# Mutating a nanobody against a HicB-like antitoxin domain

The target was a HicB-like antitoxin of toxin-antitoxin system domain-containing protein.

Target sequence: MPHYLIEIFWSDEDDGYIATVPDLPGCSAWGKTQTEAAREIEPAMTAWIDACRKSGDPIPNPSTQARQAA

Starting nanobody, numbered sequentially along the chain: QVQLQESGGGLVQAGGSLRLTCALSERSSSIQVLGWFRQPPGKEREFVASLILRGGVPHYTDSVKGRFTISRDNAENTLYLQMNSLKTEDTAVYYCAATKFFTLTKEAFVKYWGQGTQVTVSS

Computed backbone of the complex, before any changes:
Amino acid sequence: MPHYLIEIFWSDEDDGYIATVPDLPGCSAWGKTQTEAAREIEPAMTAWIDACRKSGDPIPNPSTQARQAA
Amino acid sequence: QVQLQESGGGLVQAGGSLRLTCALSERSSSIQVLGWFRQPPGKEREFVASLILRGGVPHYTDSVKGRFTISRDNAENTLYLQMNSLKTEDTAVYYCAATKFFTLTKEAFVKYWGQGTQVTVSS
């Protein structure tokens, strides 16, 4: 599994936390807590990559960077 | 607003087959996964099968693997569940489900629900 940036944020529309992977368009997961959303995004990334390969598409490389920690 | 409408439920003898149909009112570009859940009598609603639209990747709960097949008709906005070798424990209300999230194994992930169709398997 390449090392992708994962973003987690609260969504009023979905009444919960959303984990997204910017370099994997459409790859997202939901959780009641931030920890649960982080747990759910891992199998979502695996499923996204498997579907991408079955479609014959190249797997995107990680290109999105977070702000560097101090 | 996506609306889901199930049909094809009914009464069937054990060992028989049914095909459930789910008509979607429109194709939303945000929907990533379609699937089926079921609620057996006196039990919580449980995952049955999902279809990741990209690549047509299916996933099944262990108790239906090899007996049930999920599929869709891209041209008709229609999802199917072919249920073969039915058992009395398959008796439940079956719900069509859709999500924008890239998994559909838990009820909490579902964005849109159908109204349900009853499947009853008699011995």

All structures and binding outcomes here were computed from predicted interfaces, not measured.

## Round 1: Position 107

Aspartate in place of the binder's Glu107 made for an essentially unchanged binder in the prediction. Neither side chain at this CDR3 position held a steady contact with the target, so shortening the acid presumably had little to disturb. The starting design remained the current lead.

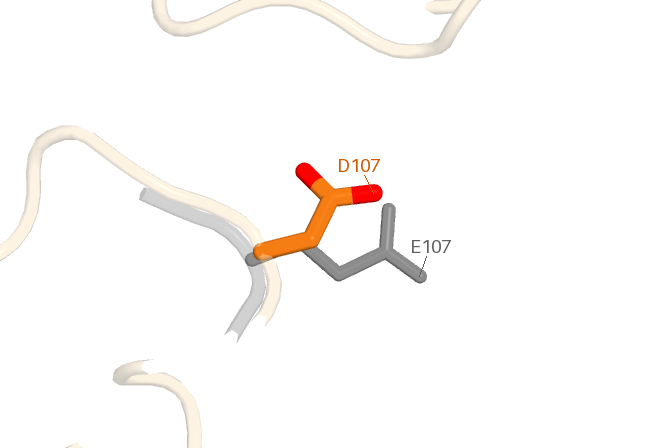
Aspartate in place of Glu107, with the old side chain gray and the new one orange; target residues, blue in these close-ups, are too distant to appear. Here and below, any dashes link polar atoms that lie close in one sampled model; the description keeps to bonds found in a majority of the models.

## Round 2: Position 57

With phenylalanine in place of Val57 in CDR2, predicted binding went down. Valine had rested against the target's helical Ala51 and Lys54. The ring kept both and reached Asp50, while the binder's Gly55 gained a backbone hydrogen bond to target Lys54. However, the binder's Phe102 lost contact with Ala51, suggesting that the extra bulk unsettled nearby packing. Valine stayed.

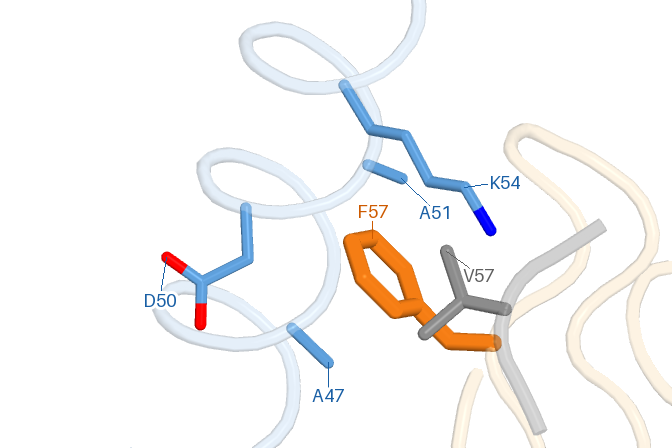
Phenylalanine in place of Val57, beside target Ala47, Asp50, Ala51 and Lys54.

## Round 3: Position 54

All told, the variant with lysine in place of Arg54 was predicted to bind more strongly. In CDR2, arginine had packed against the target's Trp48 and Cys52 and formed a salt bridge with Asp57. Lysine preserved all three and added Ala51, which the binder's Phe102 gave up. The slimmer side chain may have fitted the helix better while still delivering a positive charge. This became the current lead.

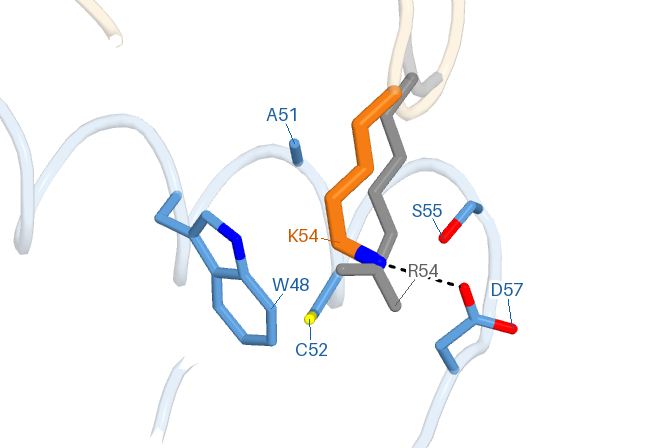
Lysine in place of Arg54, with target Trp48, Ala51, Cys52, Ser55 and Asp57.

## Round 4: Position 109

Consider glutamate in place of Phe109, in CDR3. Relative to the current lead, it raised the predicted affinity. Phenylalanine had lain against the target's Trp30 and Glu40, whereas glutamate lost that packing and put a negative charge near Glu40. Both changes would ordinarily be unfavorable, so the contacts did not explain the gain. Glu109 was carried forward.

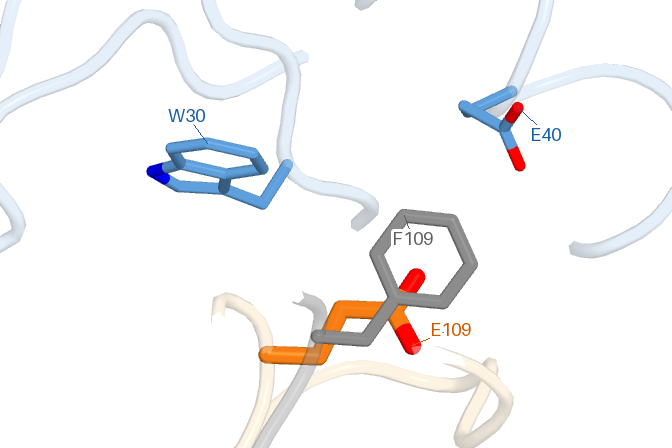
Glutamate in place of Phe109, near target Trp30 and Glu40.

## Round 5: Positions 101 and 102

Tyrosine in place of Phe101, together with asparagine in place of Phe102, left the binder with far weaker predicted binding. In CDR3, Phe101 had covered the target's Asp14, Ile18, Ser28, Ala29 and Trp30. Tyrosine hydrogen-bonded to Asp14 but lost Ala29.

Phe102 had packed against target Ala47 and Trp48 and paired backbone to backbone with Ser28. Asparagine instead touched Cys27 and Ala44 and hydrogen-bonded to the backbones of Ser28 and Ala44. Polar bonds may have been poor compensation for nonpolar packing, though this round could not apportion the blame. Neither mutation was kept.

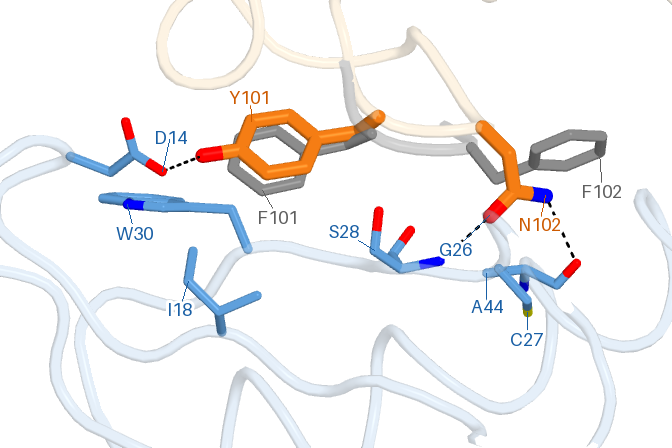
Tyrosine in place of Phe101 and asparagine in place of Phe102, among target Asp14, Ile18, Gly26, Cys27, Ser28, Trp30 and Ala44.

## Round 6: Position 102

Against the target, tryptophan in place of Phe102 made for a worse binder in the model. It retained phenylalanine's contacts, added packing with target Cys27, Ala44 and Ala51, and hydrogen-bonded to the backbone of Gly26. Meanwhile, the binder's Lys54 lost target Trp48. The larger ring may have crowded its neighbor, but the contacts gave no clear explanation. The current lead stood.

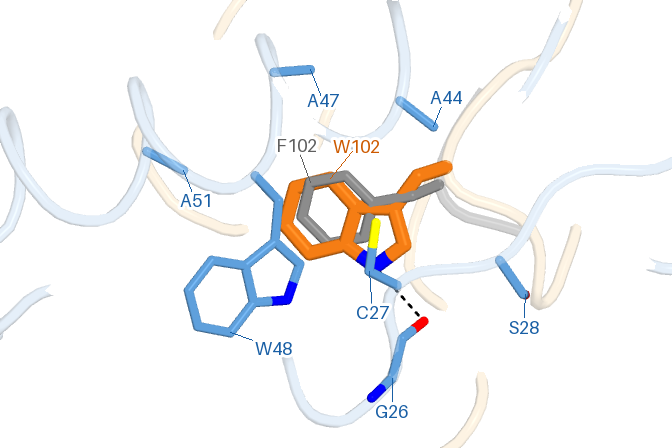
Tryptophan in place of Phe102, with target Gly26, Cys27, Ser28, Ala44, Ala47, Trp48 and Ala51.

## Round 7: Position 101

With leucine in place of Phe101, computed binding fell. Leucine reached only the target's Ala29 and Trp30, giving up Asp14, Ile18 and Ser28, and the binder's Lys100 lost its salt bridge to Asp14. New contacts with the target's loop at Gly26 and Cys27 evidently did not compensate. A branched side chain seemed unable to cover the strands as the flat ring had, and phenylalanine stayed.

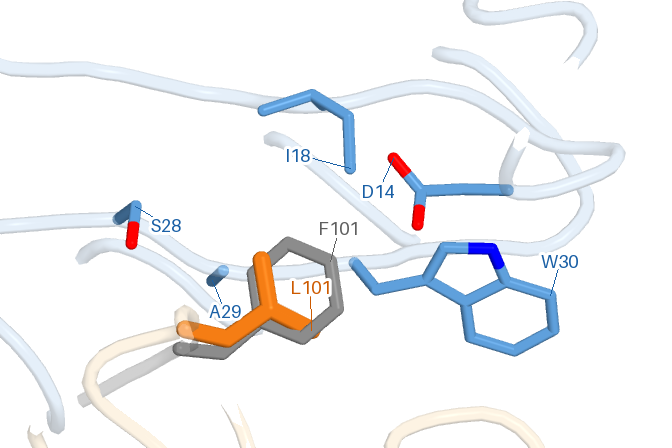
Leucine in place of Phe101, against target Asp14, Ile18, Ser28, Ala29 and Trp30.

## Round 8: Position 57

Overall, the variant with tryptophan in place of Val57 was predicted to bind more weakly. Like phenylalanine, it added target Asp50 to valine's contacts with Ala51 and Lys54, but this time nothing was lost elsewhere. Large aromatics therefore seemed ill suited to this polar edge of the helix, even when they touched more of it. Valine was retained.

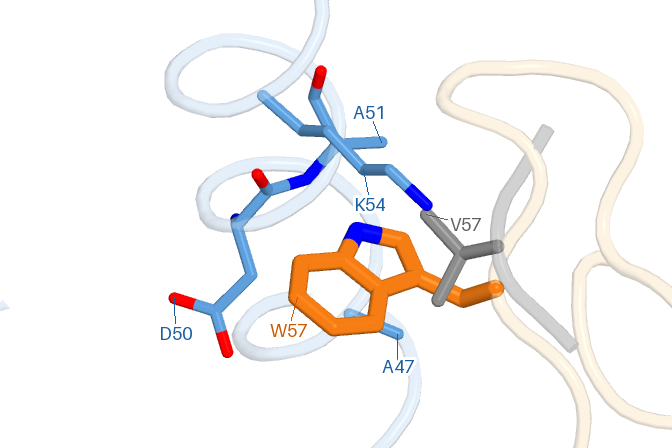
Tryptophan in place of Val57, beside target Ala47, Asp50, Ala51 and Lys54.

## Round 9: Position 54

Take phenylalanine in place of the binder's Lys54. It lowered the predicted affinity sharply. The ring still packed against the target's Trp48, Ala51 and Cys52 but could not form the salt bridge to Asp57, and the binder's Val57 lost target Lys54. With the local packing preserved, the missing charge was the likeliest cause. Lysine stayed.

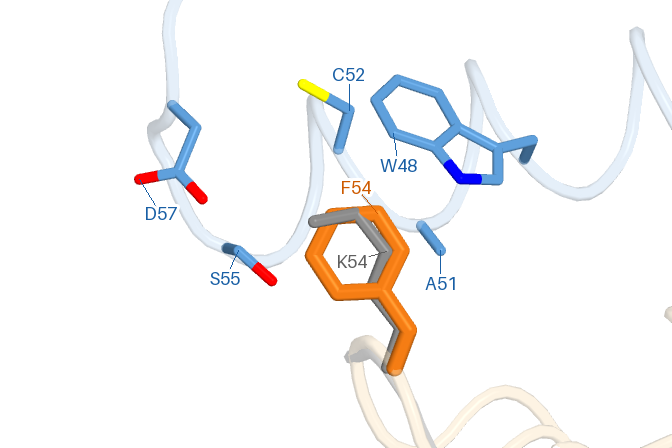
Phenylalanine in place of binder Lys54, with target Trp48, Ala51, Cys52, Ser55 and Asp57.

## Round 10: Position 106

Methionine in place of Lys106 left the binder holding the target less tightly in the prediction. This CDR3 lysine had formed a salt bridge with the target's Glu40. Methionine, similarly long but uncharged, packed against Trp30 instead, and the binder's Val57 again lost target Lys54. The ion pair was apparently worth more than the new nonpolar contact, and the mutation was dropped.

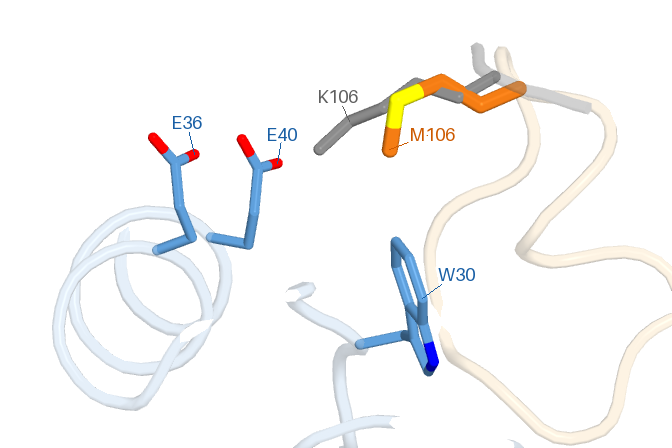
Methionine in place of Lys106, near target Trp30, Glu36 and Glu40.

## Round 11: Position 54

Leucine in place of the binder's Lys54 made for a worse predicted binder. It kept the target's Trp48 and Ala51 but lost Cys52 and the salt bridge to Asp57, while the binder's Val57 lost target Lys54. The penalty was smaller than with phenylalanine, but both results pointed to a need for positive charge here. The current lead was unchanged.

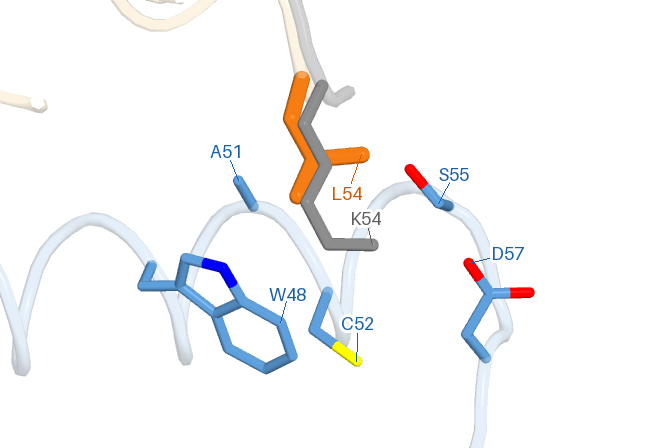
Leucine in place of binder Lys54, with target Trp48, Ala51, Cys52, Ser55 and Asp57.

## Round 12: Position 101

With tyrosine in place of Phe101 as the only mutation, predicted binding dropped steeply. The ring still covered target Ile18, Ser28, Ala29 and Trp30, and packing with Asp14 became a hydrogen bond. Perhaps the hydroxyl was costly to accommodate or strip of water, although the contacts showed no obvious defect. Tyrosine alone could thus have accounted for the loss in round 5. Phenylalanine stayed.

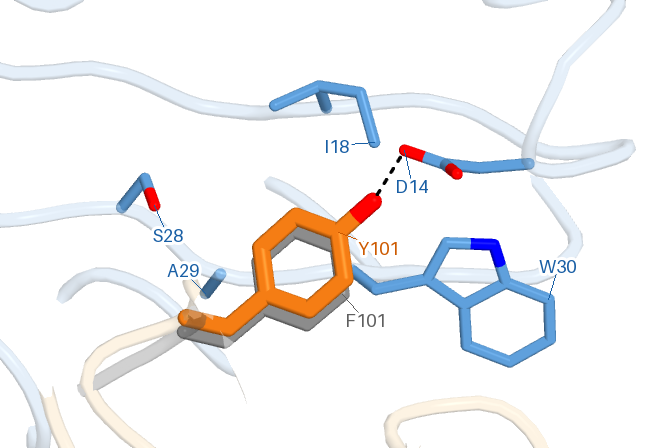
Tyrosine in place of Phe101, against target Asp14, Ile18, Ser28, Ala29 and Trp30.

## Round 13: Position 52

All told, the variant with arginine in place of Ile52 was predicted to bind far more weakly. Both residues at this CDR2 position only grazed the target's Ala47. Nearby, however, the binder's Lys54 lost Trp48, Cys52 and its salt bridge to Asp57, despite some new contacts with target Gly26 and Ala44 elsewhere. The long, charged arginine probably displaced its neighbor, and it was discarded.

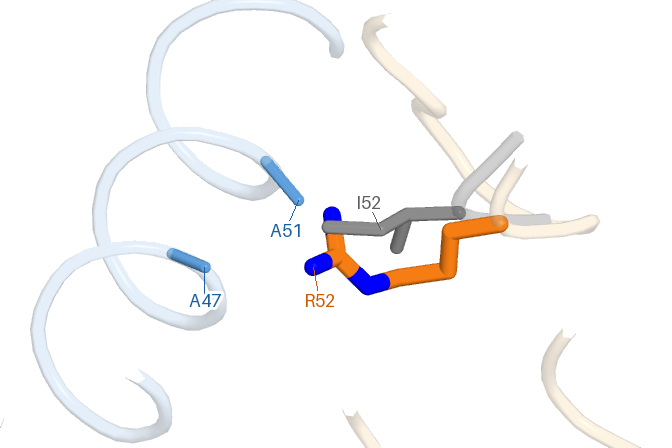
Arginine in place of Ile52, near target Ala47 and Ala51.

## Round 14: Position 55

Consider glutamate in place of Gly55, in CDR2. The computed affinity was greatly lowered. Glycine had only brushed the target's Ala51, Lys54 and Ser55, whereas glutamate packed against Ala51 and Ser55 without finding a salt bridge. Pressing an unpaired charge against the helix may have been costly. Glycine stayed.

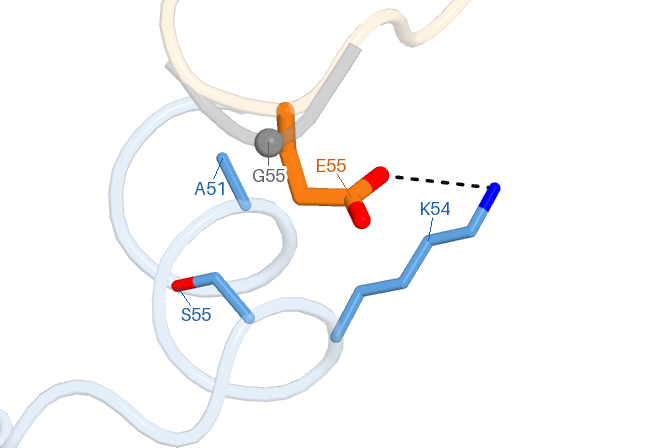
Glutamate in place of Gly55, beside target Ala51, Lys54 and Ser55.

## Round 15: Position 33

Isoleucine in place of Val33 left the binder gripping the target more tightly in the model. Neither residue at this CDR1 position made a steady contact, but the binder's Gln32 now packed against target Gly26, and its Lys106 against Trp30. The extra carbon may have acted indirectly by adjusting how the loops sat. This variant became the current lead.

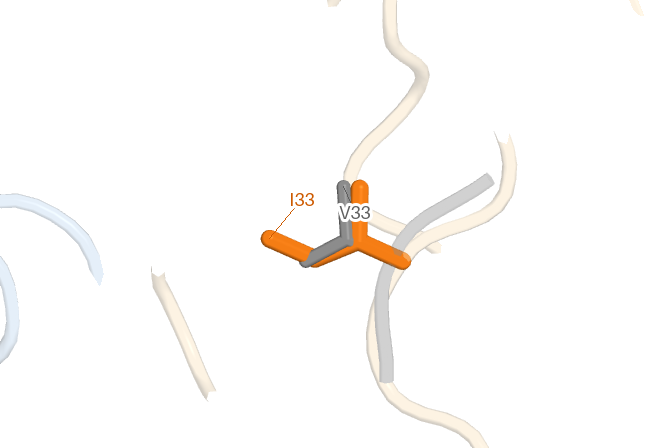
Isoleucine in place of Val33, with no target residue near enough to be drawn.

## Round 16: Positions 102 and 108

Against the target, tryptophan in place of Phe102 together with proline in place of Ala108 made for a better predicted binder. As in round 6, tryptophan added target Cys27, Ala44 and Ala51 and a hydrogen bond to the Gly26 backbone, while the binder's Lys54 lost Trp48. The binder's Gln32 also lost Gly26. Proline packed against target Trp30, as alanine had.

Proline may have stiffened CDR3 in a shape that suited the larger ring. However, it was never tried alone, and Ile33 had arrived since round 6, so neither mutation could be credited separately. Both entered the current lead.

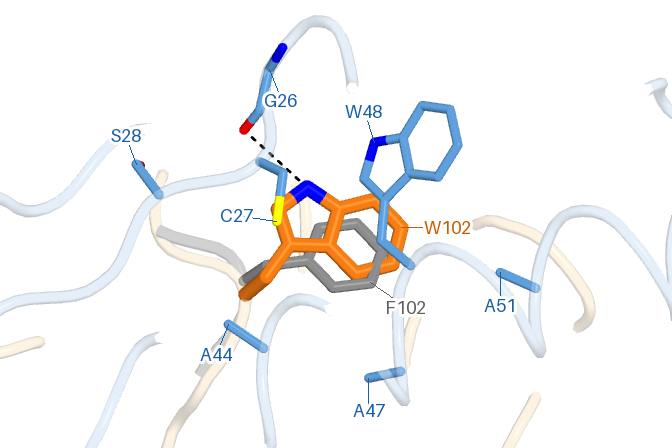
Tryptophan in place of Phe102, with target Gly26, Cys27, Ser28, Ala44, Ala47, Trp48 and Ala51.

## Round 17: Position 101

With leucine in place of Phe101 on this newer background, predicted binding fell steeply. Leucine held the target's Ser28, Ala29 and Trp30 but missed Asp14 and Ile18, and the binder's Lys100 again lost its salt bridge to Asp14. The repetition suggested that the ring both filled this site and helped position the adjacent lysine. Phenylalanine was kept.

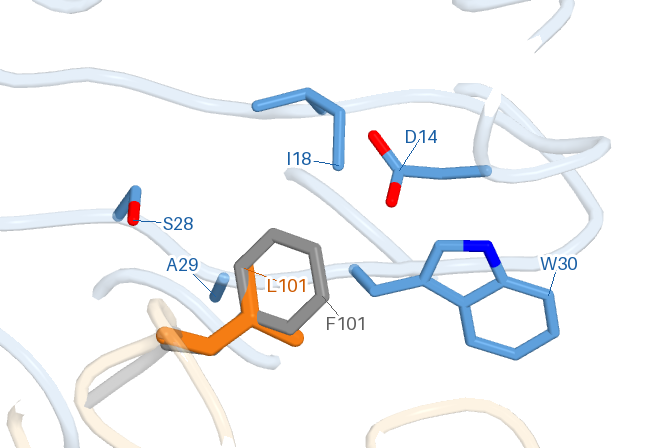
Leucine in place of Phe101, against target Asp14, Ile18, Ser28, Ala29 and Trp30.

## Round 18: Positions 55 and 101

The variant with phenylalanine in place of Gly55 and leucine in place of Phe101 was predicted to bind far more weakly. The model could not place it reliably on the target, so no new contacts could be interpreted. Leucine had already been very costly alone, leaving the effect of Phe55 unknown. Neither mutation was kept.

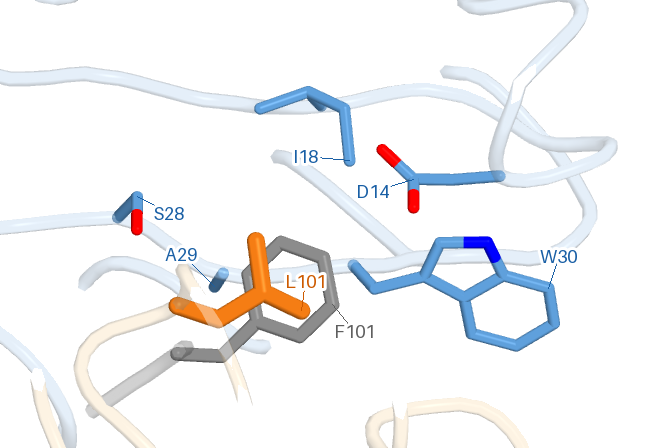
Leucine in place of Phe101, with target Asp14, Ile18, Ser28, Ala29 and Trp30.

## Round 19: Position 55

Take aspartate in place of Gly55. The predicted affinity was neither appreciably raised nor lowered. Where glycine had skimmed the target's Lys54 and Ser55, aspartate packed against Ala51 and Lys54 and made a backbone hydrogen bond to the latter. The binder's Val57 lost that same lysine, perhaps cancelling the gain. Negative charge alone therefore seemed not to explain glutamate's penalty, which may have reflected its length or the earlier background. Glycine stayed.

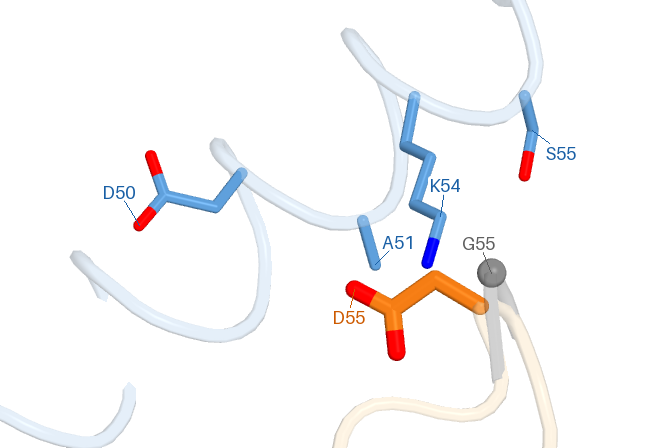
Aspartate in place of Gly55, beside target Asp50, Ala51, Lys54 and Ser55.

## The final design

The best design came from round 16 and carried Ile33, Lys54, Trp102, Pro108 and Glu109. It was predicted to bind far better than the starting nanobody, with a confidently modelled interface.

Final sequence: QVQLQESGGGLVQAGGSLRLTCALSERSSSIQILGWFRQPPGKEREFVASLILKGGVPHYTDSVKGRFTISRDNAENTLYLQMNSLKTEDTAVYYCAATKFWTLTKEPEVKYWGQGTQVTVSS

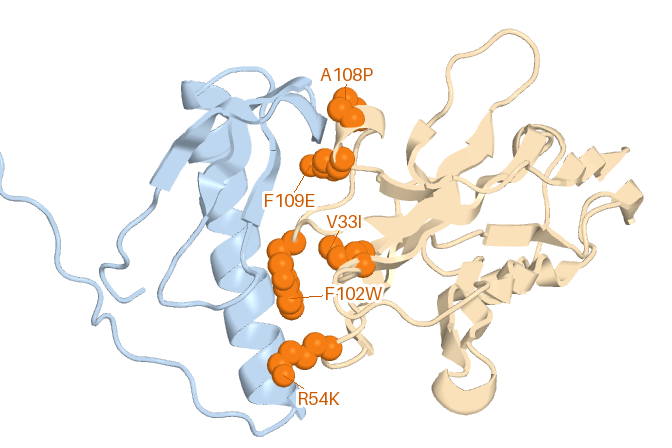
The final complex, with the target pale blue, the binder pale orange and the mutated side chains as orange spheres.

## What this target wants from a binder

The predictions favored two aromatic residues at the heart of CDR3. Position 101 needed phenylalanine, spread over the target's Asp14, Ile18, Ser28, Ala29 and Trp30. Position 102 paired its backbone with target Ser28 and laid a ring against the helix at Ala47 and Trp48. Tryptophan was favored there only in the design that also carried Pro108 and Ile33.

Around this core, the models favored positive charges facing the target's acids. The binder's Lys54 paired with Asp57 and its Lys106 with Glu36 and Glu40, and uncharged replacements weakened predicted binding at both positions. Lys100 and Lys111 paired with target Asp14 and Glu13, respectively, though neither was mutated. Glu109 was an unexplained exception, preferred to phenylalanine despite lying near target Glu40.

In CDR2, the predictions favored keeping Ile52, a compact valine at 57, and glycine or aspartate at 55. They argued against leucine or tyrosine at 101, arginine at 52, glutamate at 55 and aromatics at 54 or 57. Extra contacts alone were no guarantee of better predicted binding.